Side-chain substitutions in a nanobody designed against a Palleronia DUF1127 protein

The starting design is a 120-residue nanobody that lies across a largely helical DUF1127 domain-containing protein from Palleronia, touching it with all three CDR loops and part of its framework. Nothing here is measured in a lab: every structure and every outcome is computed.

Target: MAALTDIRFDTSIIARTRTAIRTHLARRAEYNRVYNELARMSQRDLDDIGVARGNIDAIAREAAAGY

Starting nanobody: QVQLQESGGGLVQPGGSLRLSCAASGLTSRPLPMSWYRQAPGKERELVATTIGSTGSTQYADSVKGRFTISRDNAKNTVSLQMNSLKPEDTAVYYCNLFVLGRGRLQSYWGQGTQVTVSS

Backbone model:
Amino acid sequence: MAALTDIRFDTSIIARTRTAIRTHLARRAEYNRVYNELARMSQRDLDDIGVARGNIDAIAREAAAGY
Amino acid sequence: QVQLQESGGGLVQPGGSLRLSCAASGLTSRPLPMSWYRQAPGKERELVATTIGSTGSTQYADSVKGRFTISRDNAKNTVSLQMNSLKPEDTAVYYCNLFVLGRGRLQSYWGQGTQVTVSS
Repeated sequence: MAALTDIRFDTSIIARTRTAIRTHLARRAEYNRVYNELARMSQRDLDDIGVARGNIDAIAREAAAGY
Repeated sequence: QVQLQESGGGLVQPGGSLRLSCAASGLTSRPLPMSWYRQAPGKERELVATTIGSTGSTQYADSVKGRFTISRDNAKNTVSLQMNSLKPEDTAVYYCNLFVLGRGRLQSYWGQGTQVTVSS
């Protein structure tokens, strides 16, 4: 059997890991951006754009999922 | 030059059904929530139903739960509202609303409205 000290690194594994980290950070940043923009709006502003305050989290999650 | 085209309104008897449809053209980004609002004469506009996106989350006003169903077709940027067991109190102009996240900006678009009248 191959010993654990005979570990081989694949540059594609490193690149995929870096991309996954960048994607996670971008999604978190987009979530925070959308959430904060909506959360600071008045109730009147939210009503005018068709957003219920209770839906802000779900909207921010959906925006982030597009990354 | 986003354009929303609502259709499907009309006159029905109490207990009847209608299906509203709203098709969007000119969008440069996917809409996040797609919603239906209504406004009866002398009343404030109220949220009827919303569907937020690919997660399938939906919300309904208490007065329509169990009777109305919202659905969306993301490929066609179309949102629909199936209205069953209609009551006279459902009489209103129904508006579709799309909330779109543009390049760093939040944009909301409203249709012109379609009349729904529930009367004997």

Residues are numbered sequentially along each chain, without an antibody numbering scheme. In CDR1, Arg30 forms a salt bridge with the target's Glu62, while Leu32 and Pro33 rest on its Ala63 and Ile59. In CDR2, Ile52 covers target Asn55, Ala58 and Ile59, Ser54 hydrogen-bonds to target Glu62, and Gln59 does the same to target Asn55. CDR3 sets Phe99 against the target's Ile49, Val51 and Ile59, Leu101 against its Val34 and Ala63, and Leu106 against its Glu37 and Leu38. The nanobody's Ser108, Tyr37 and Trp110 hydrogen-bond to the target backbone from Asp48 to Gly50.

Each variant is built on the template, the best design so far, and is compared with it. All substitutions are in the nanobody.

The first variant pairs Gly53→Lys with Ser54→Asn in CDR2, and it ranks about level with the template. Gly53 only grazes the target's Glu62, whereas the positively charged lysine lies against it and forms a salt bridge. Meanwhile Asn54 keeps neither of the hydrogen bonds that the serine makes to that glutamate. The gain and loss may cancel, and neither substitution is kept.

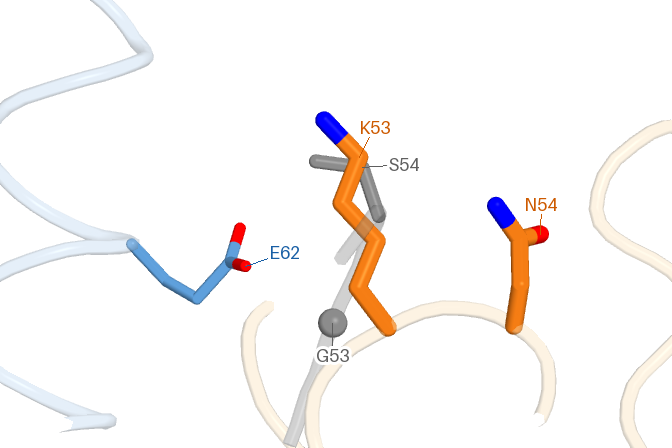
Gly53→Lys and Ser54→Asn beside target Glu62, with old side chains in gray, new ones in orange and target residues in blue. The close-ups each come from a single predicted structure, whose polar contacts are dashed; the description keeps to bonds found in a majority of the models.

Gly104→Leu, in CDR3, leaves predicted affinity essentially unchanged. The glycine brushes the target's Arg33, and the leucine finds no lasting contact. A hydrophobic side chain generally pays off only when it has a surface to bury itself against.

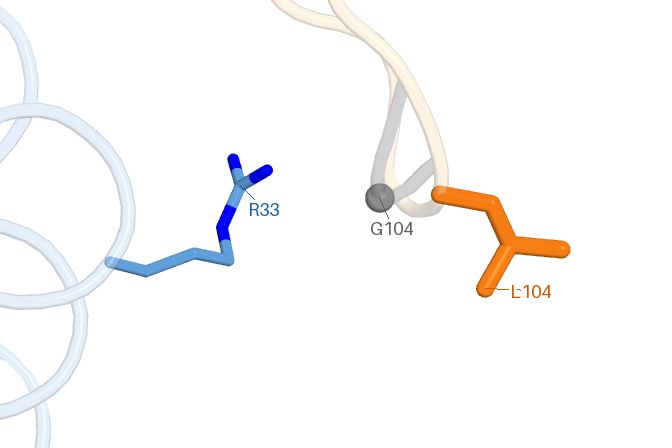
Gly104→Leu, shown with target Arg33.

Ile52→Val, in CDR2, also ranks about the same. Isoleucine spans the target's Asn55, Ala58 and Ile59, and valine is similarly branched but one carbon smaller. The variant's placement is too uncertain to show whether those contacts survive, and the template keeps isoleucine.

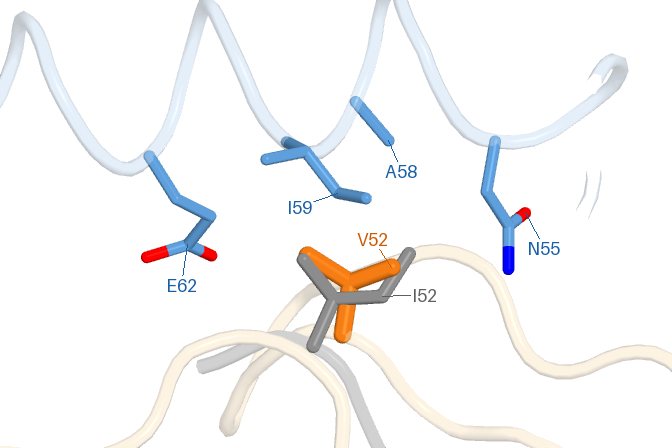
Ile52→Val with target Asn55, Ala58, Ile59 and Glu62.

With Gly104→Trp, the ranking again hardly moves. An indole ring could in principle stack against the target's Arg33, which the glycine just reaches, but the model yields no reliable arrangement in which to check this. Glycine stays.

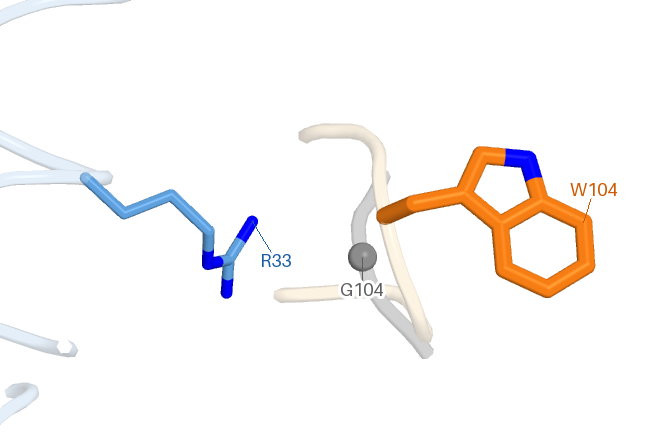
Gly104→Trp next to target Arg33.

Arg105→Gln, one step along CDR3, is expected to make little difference. The nanobody's arginine sits at the fringe of the target's Arg33, so the substitution removes a positive charge near another. The variant's pose is unresolved, and any relief of repulsion is too small to show in the ranking.

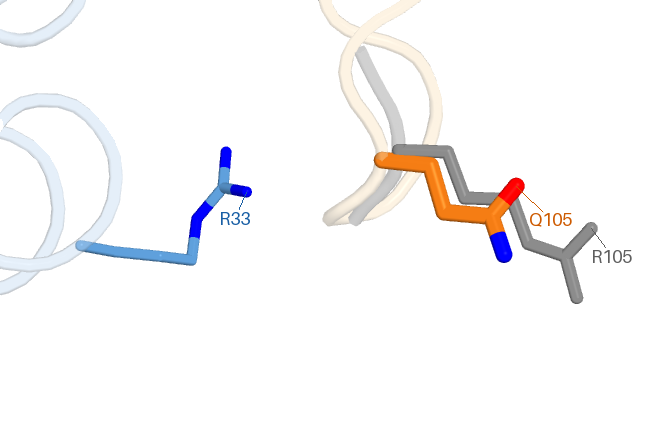
Arg105→Gln and the target's Arg33.

Leu106→Phe, also in CDR3, increases predicted affinity. The leucine rests on the target's Glu37 and Leu38, and the larger aromatic ring reaches target Met41. Methionine's flexible, sulfur-containing side chain is a good partner for a ring, which plausibly accounts for the gain, even though the nanobody's Phe99 loses touch with target Ile59 in this model. This variant becomes the template.

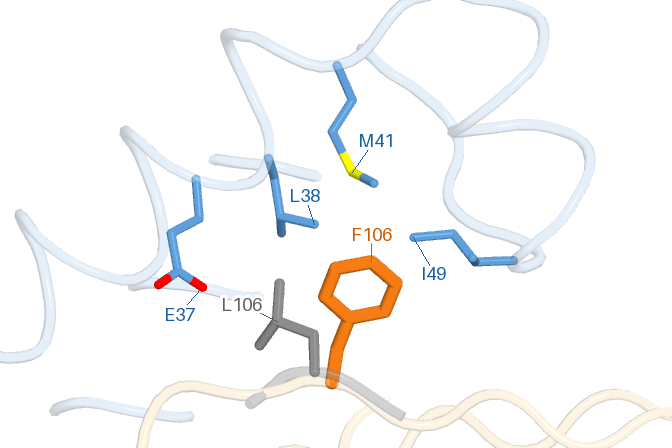
Leu106→Phe among target Glu37, Leu38, Met41 and Ile49.

Gly104→Glu ranks neither better nor worse than the new template. Although its negative charge would complement the target's nearby Arg33, the glutamate settles into no stable contact. Aliphatic, aromatic and acidic side chains have all made little difference here, suggesting that this position offers a side chain little to hold.

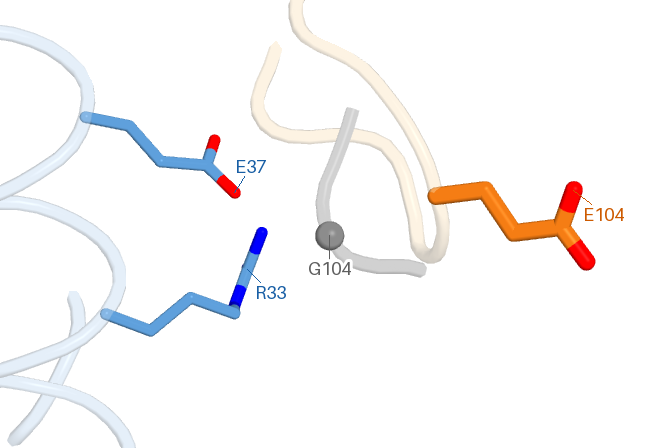
Gly104→Glu near target Arg33 and Glu37.

Predicted affinity holds steady with Arg30→Thr in CDR1. The short, neutral threonine gives up the salt bridge to the target's Glu62 without replacing it, and the nanobody's Ile52 also slips off target Ile59. The bridge therefore seems to contribute little, as is common for ion pairs exposed to water. The template retains arginine.

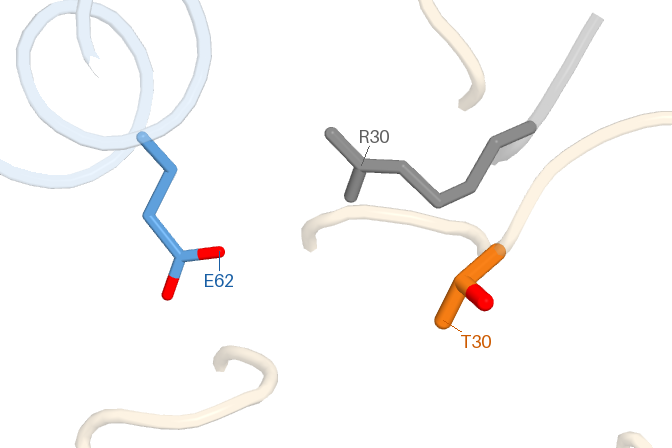
Arg30→Thr, shown with target Glu62.

Ser108→Thr, in CDR3, is expected to hurt. The serine sits against the target's Ile49 and hydrogen-bonds to its backbone. Threonine keeps the hydroxyl but adds a methyl group, which may not fit so close to the target's main chain. That remains a guess, because the variant has no dependable pose. Serine stays.

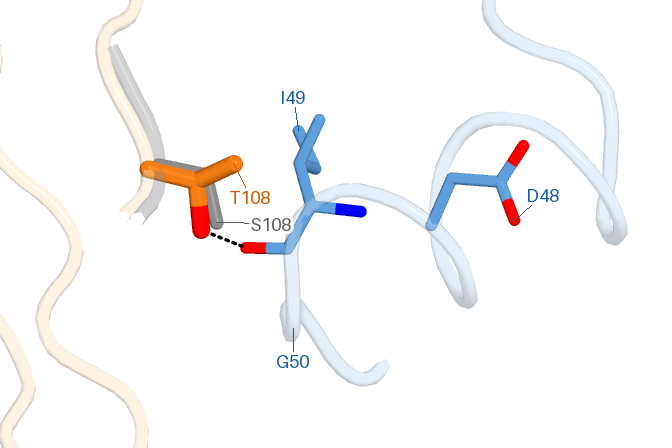
Ser108→Thr beside target Asp48, Ile49 and Gly50.

Ile52→Met ranks better. The longer, unbranched methionine covers the same target residues as isoleucine, Asn55, Ala58 and Ile59, but the interface shifts around it. In the framework, Tyr37 now rests on target Asp47 and Arg45 forms a salt bridge with target Asp48, while Thr50 in CDR2 hydrogen-bonds to target Asn55. In exchange, the nanobody's Leu32 leaves target Ala63, its Leu101 leaves target Val34, and its Ser54 loses a backbone hydrogen bond to target Glu62. The benefit may come from this reseating as a whole, and Met52 joins Phe106 in the template.

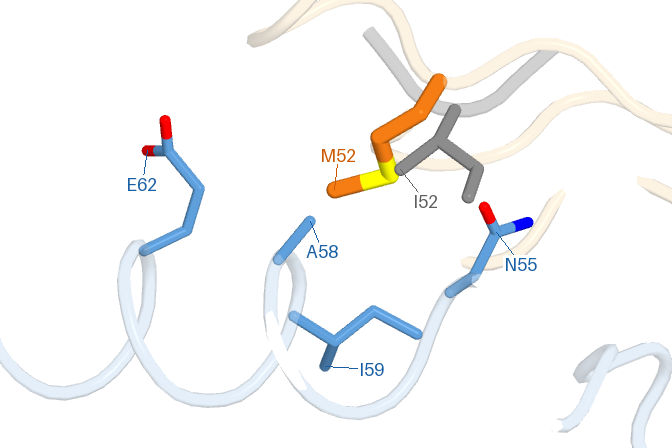
Ile52→Met with target Asn55, Ala58, Ile59 and Glu62, the old binder overlaid on the new pose.

Phe99→Tyr, in CDR3, decreases predicted affinity sharply. In the template, the phenylalanine ring nestles among the target's Ile49, Val51 and Ile59. Tyrosine adds only a hydroxyl, but in such hydrophobic surroundings that group would need extra room and a hydrogen-bond partner, and it probably finds neither. The model cannot place this variant with confidence, and it is set aside.

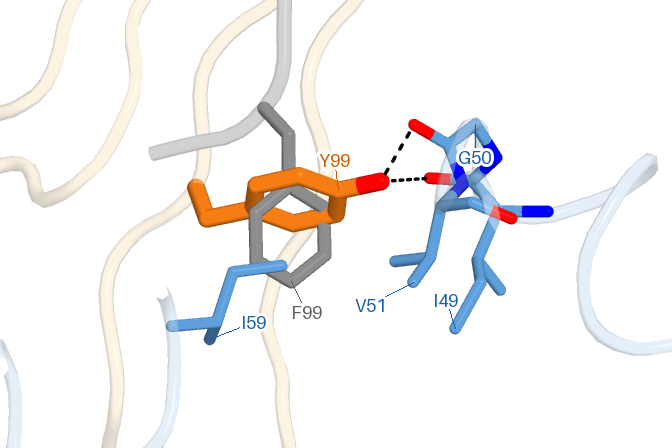
Phe99→Tyr with target Ile49, Gly50, Val51 and Ile59.

Thr50→Ala, in CDR2, ranks worse. The threonine hydrogen-bonds to the target's Asn55, and alanine, lacking a hydroxyl, only skims it. The nanobody's Met52, Leu101 and Phe106 pick up contacts with target Glu62, Val34 and Met41 respectively, but these apparently do not make up for the lost bond. Threonine is retained.

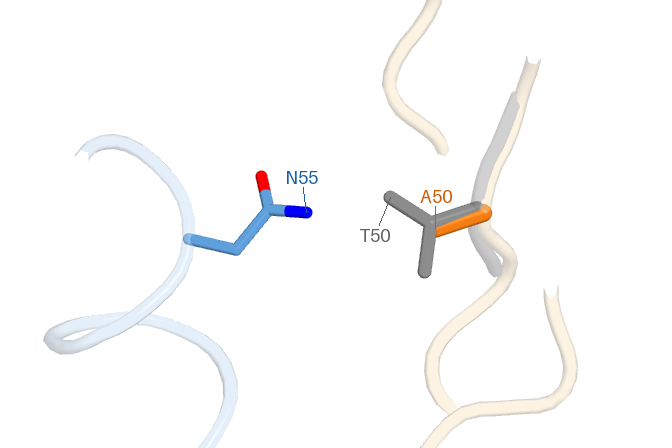
Thr50→Ala beside target Asn55, with the old binder superposed on the new pose.

The next variant combines Pro33→Gln in CDR1 with Met52→Ile in CDR2, and predicted affinity increases. Proline rests on the target's Ile59, whereas glutamine, with its polar amide, hydrogen-bonds to the backbone of target Gly50. The restored isoleucine covers target Asn55, Ala58 and Ile59 just as methionine does. The nanobody's Leu32 returns to target Ala63, and its Tyr37 and Arg45 hydrogen-bond to the backbone of target Gly50 and Asp47 respectively. The three contacts that arrived with methionine, at nanobody Tyr37, Arg45 and Thr50, disappear.

Both substitutions pass into the template. It now differs from the earlier, lower-ranked Leu106→Phe design only by Gln33, which points to the glutamine as useful. Whether isoleucine or methionine is its better companion is untested.

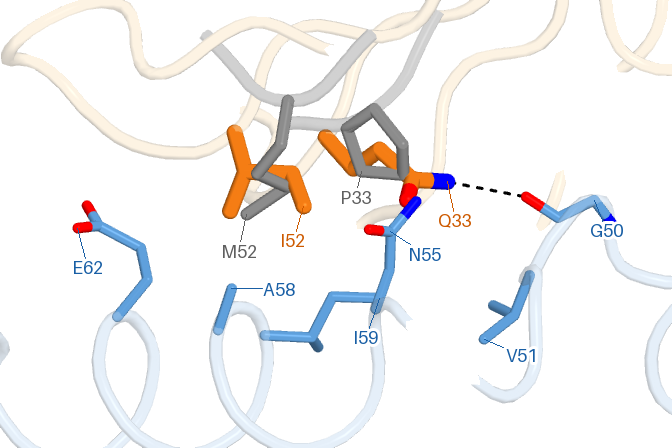
Pro33→Gln and Met52→Ile with target Gly50, Val51, Asn55, Ala58, Ile59 and Glu62.

Asn97→Asp, at the base of CDR3, lowers predicted affinity. Both side chains make only glancing contact with the target's Ile49 and Gly50, so the contacts do not explain the result. One possibility is that a negative charge is unwelcome near a stretch of the target that includes Asp47 and Asp48. Asparagine stays.

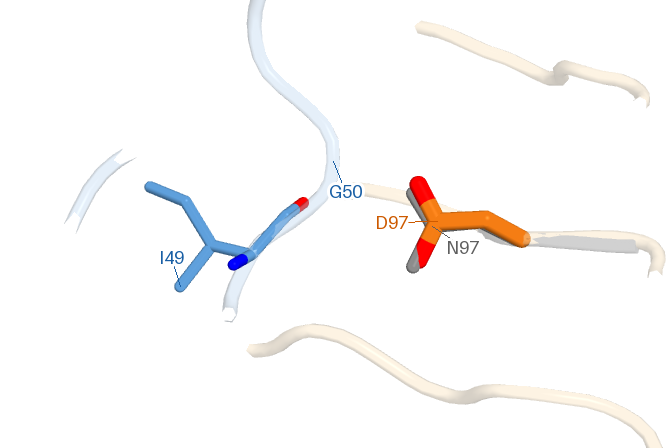
Asn97→Asp next to target Ile49 and Gly50.

Leu32→Tyr in CDR1, together with Ser54→Arg in CDR2, ranks far worse. The leucine lies on the target's Glu62 and Ala63, while the bulkier tyrosine lies on its Ile59 and Glu62. Arginine forms a salt bridge with target Glu62, which the serine hardly reaches in this template. Elsewhere, the nanobody's Ile52 loses target Ile59, and its Gly104 loses a backbone hydrogen bond that the template makes to target Arg33. Two larger side chains may crowd this helix, but the blame cannot be assigned to either alone. Both are dropped.

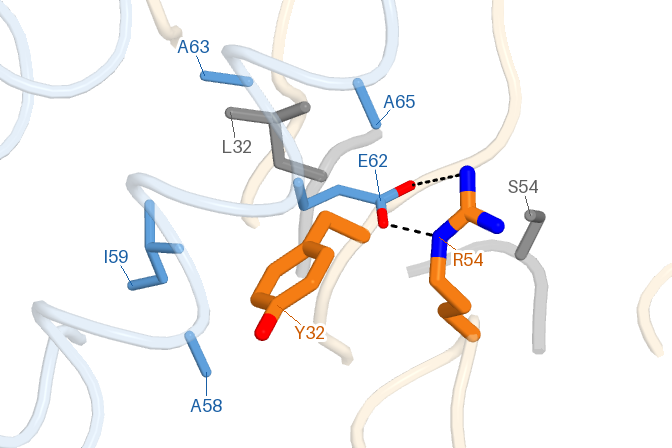
Leu32→Tyr and Ser54→Arg with target Ala58, Ile59, Glu62, Ala63 and Ala65.

Ile52→Ser is expected to hurt. The small, polar serine gives up the contacts with the target's Asn55, Ala58 and Ile59 and merely grazes its Glu62. The nanobody's Leu32 and Gln33 move onto target Ile59, and Gln33 hydrogen-bonds to target Asn55, yet the loss is not recovered. Considered alongside valine and methionine, this suggests that position 52 needs a hydrophobic side chain but accepts several shapes. Isoleucine remains.

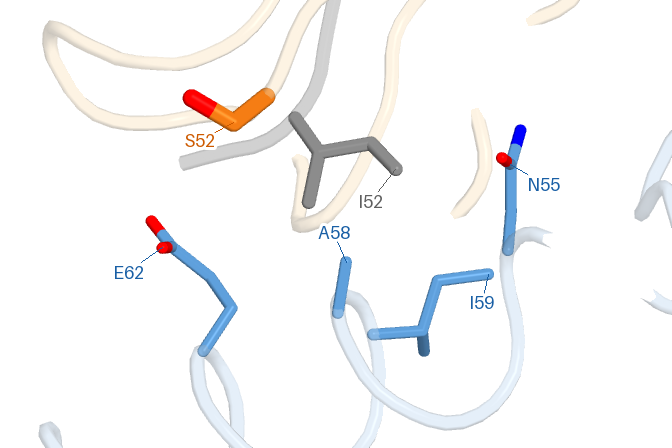
Ile52→Ser, shown with target Asn55, Ala58, Ile59 and Glu62.

Predicted affinity decreases with Leu101→Gln in CDR3. In this template the leucine lies loosely near the target's Glu30, Arg33, Val34 and Ala63. Glutamine looks more engaged, hydrogen-bonding to target Glu30 and resting on target Ala63. The nanobody's Arg30 also gains contacts with target Glu62, and its Leu32 with target Ile59, although its Gly104 loses the backbone bond to target Arg33. That loss, or the cost of pulling an amide out of water, may outweigh the additions. Leucine is kept.

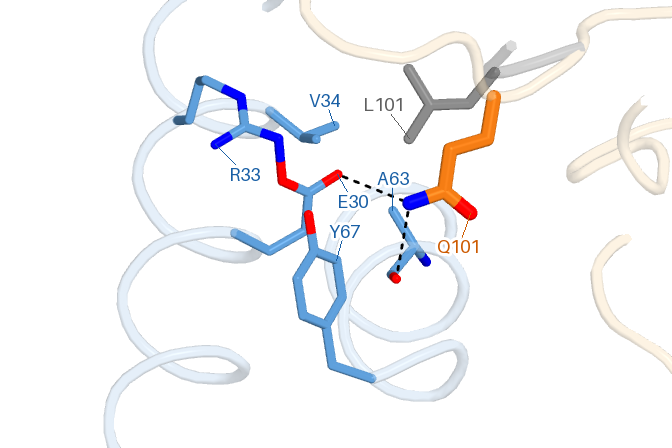
Leu101→Gln among target Glu30, Arg33, Val34, Ala63 and Tyr67.

Phe106→Gly brings a large drop in predicted affinity. In the current template the ring covers the target's Val34, Glu37, Leu38 and Met41, and glycine leaves only a faint touch on Glu37. A new contact between the nanobody's Leu32 and target Ile59 does not rescue the variant. Phenylalanine stays, and its ranking above both leucine and glycine suggests that this patch rewards broad hydrophobic coverage.

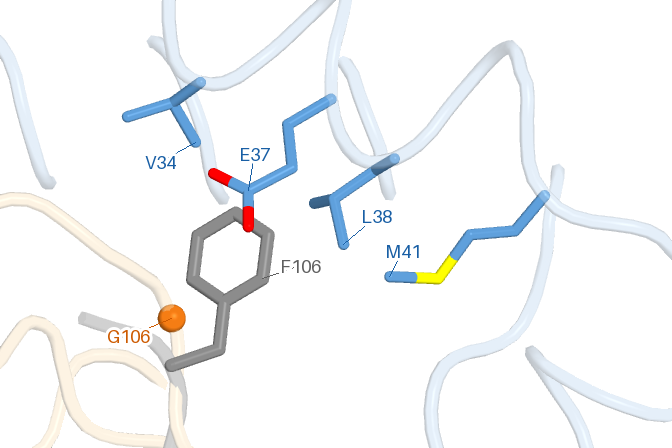
Phe106→Gly with target Val34, Glu37, Leu38 and Met41.

Gln59→Ser, in CDR2, ranks on a par with the template. The glutamine hydrogen-bonds to the target's Asn55, which the shorter serine can scarcely reach. This bond appears dispensable, perhaps because water can take its place, but removing it gains nothing and the template is unchanged.

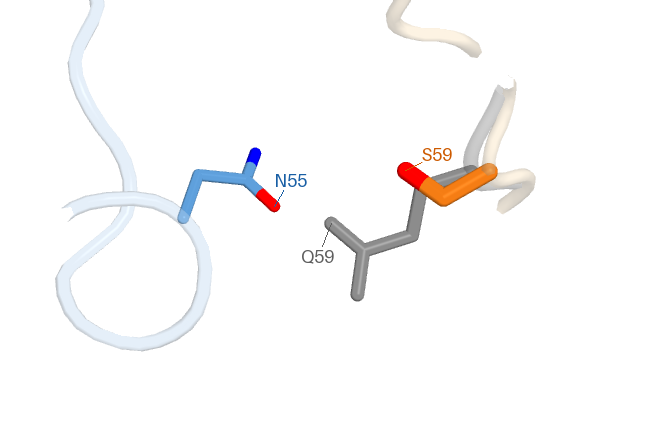
Gln59→Ser beside target Asn55.

The best design overall is the template carrying Pro33→Gln and Leu106→Phe, with position 52 back at its original isoleucine. It ranks far better than the starting design, though its predicted interface is only moderately confident.

Final nanobody: QVQLQESGGGLVQPGGSLRLSCAASGLTSRPLQMSWYRQAPGKERELVATTIGSTGSTQYADSVKGRFTISRDNAKNTVSLQMNSLKPEDTAVYYCNLFVLGRGRFQSYWGQGTQVTVSS

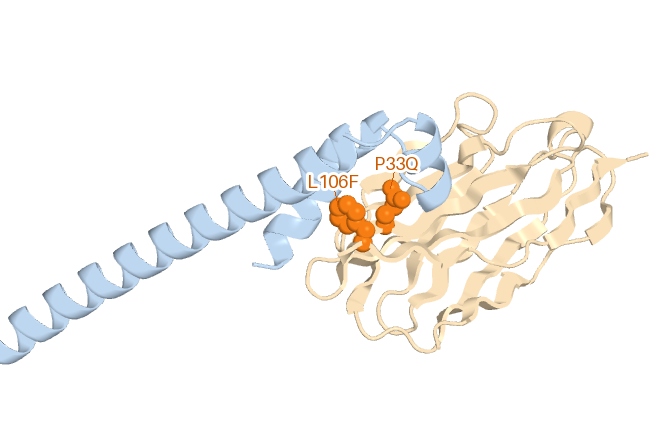
The whole final complex, with the target in pale blue, the nanobody in pale orange and the side chains that differ from the start as orange spheres.

Against this target, the predictions favor a nanobody that covers the hydrophobic surfaces with well-fitted side chains. They prefer phenylalanine at position 106 over the target's Val34, Leu38 and Met41, phenylalanine at position 99 among its Ile49, Val51 and Ile59, and a hydrophobic residue such as isoleucine or methionine at position 52 on its Ala58 and Ile59. They also favor hydrogen bonds to the target backbone from Asp47 to Gly50, supplied by the nanobody's Gln33 and small Ser108 along with framework Tyr37, Arg45 and Trp110, whose individual contributions are untested. Nanobody Thr50 is preferred over alanine, at least alongside Met52.

The predictions disfavor adding polar groups at nanobody positions 52, 99 and 101, a negative charge at 97, a branched side chain at 108, losing the ring at 106, and enlarging 32 and 54 together. They show little return from salt bridges to the target's Glu62 or from side chains at nanobody positions 104 and 105 near its Arg33.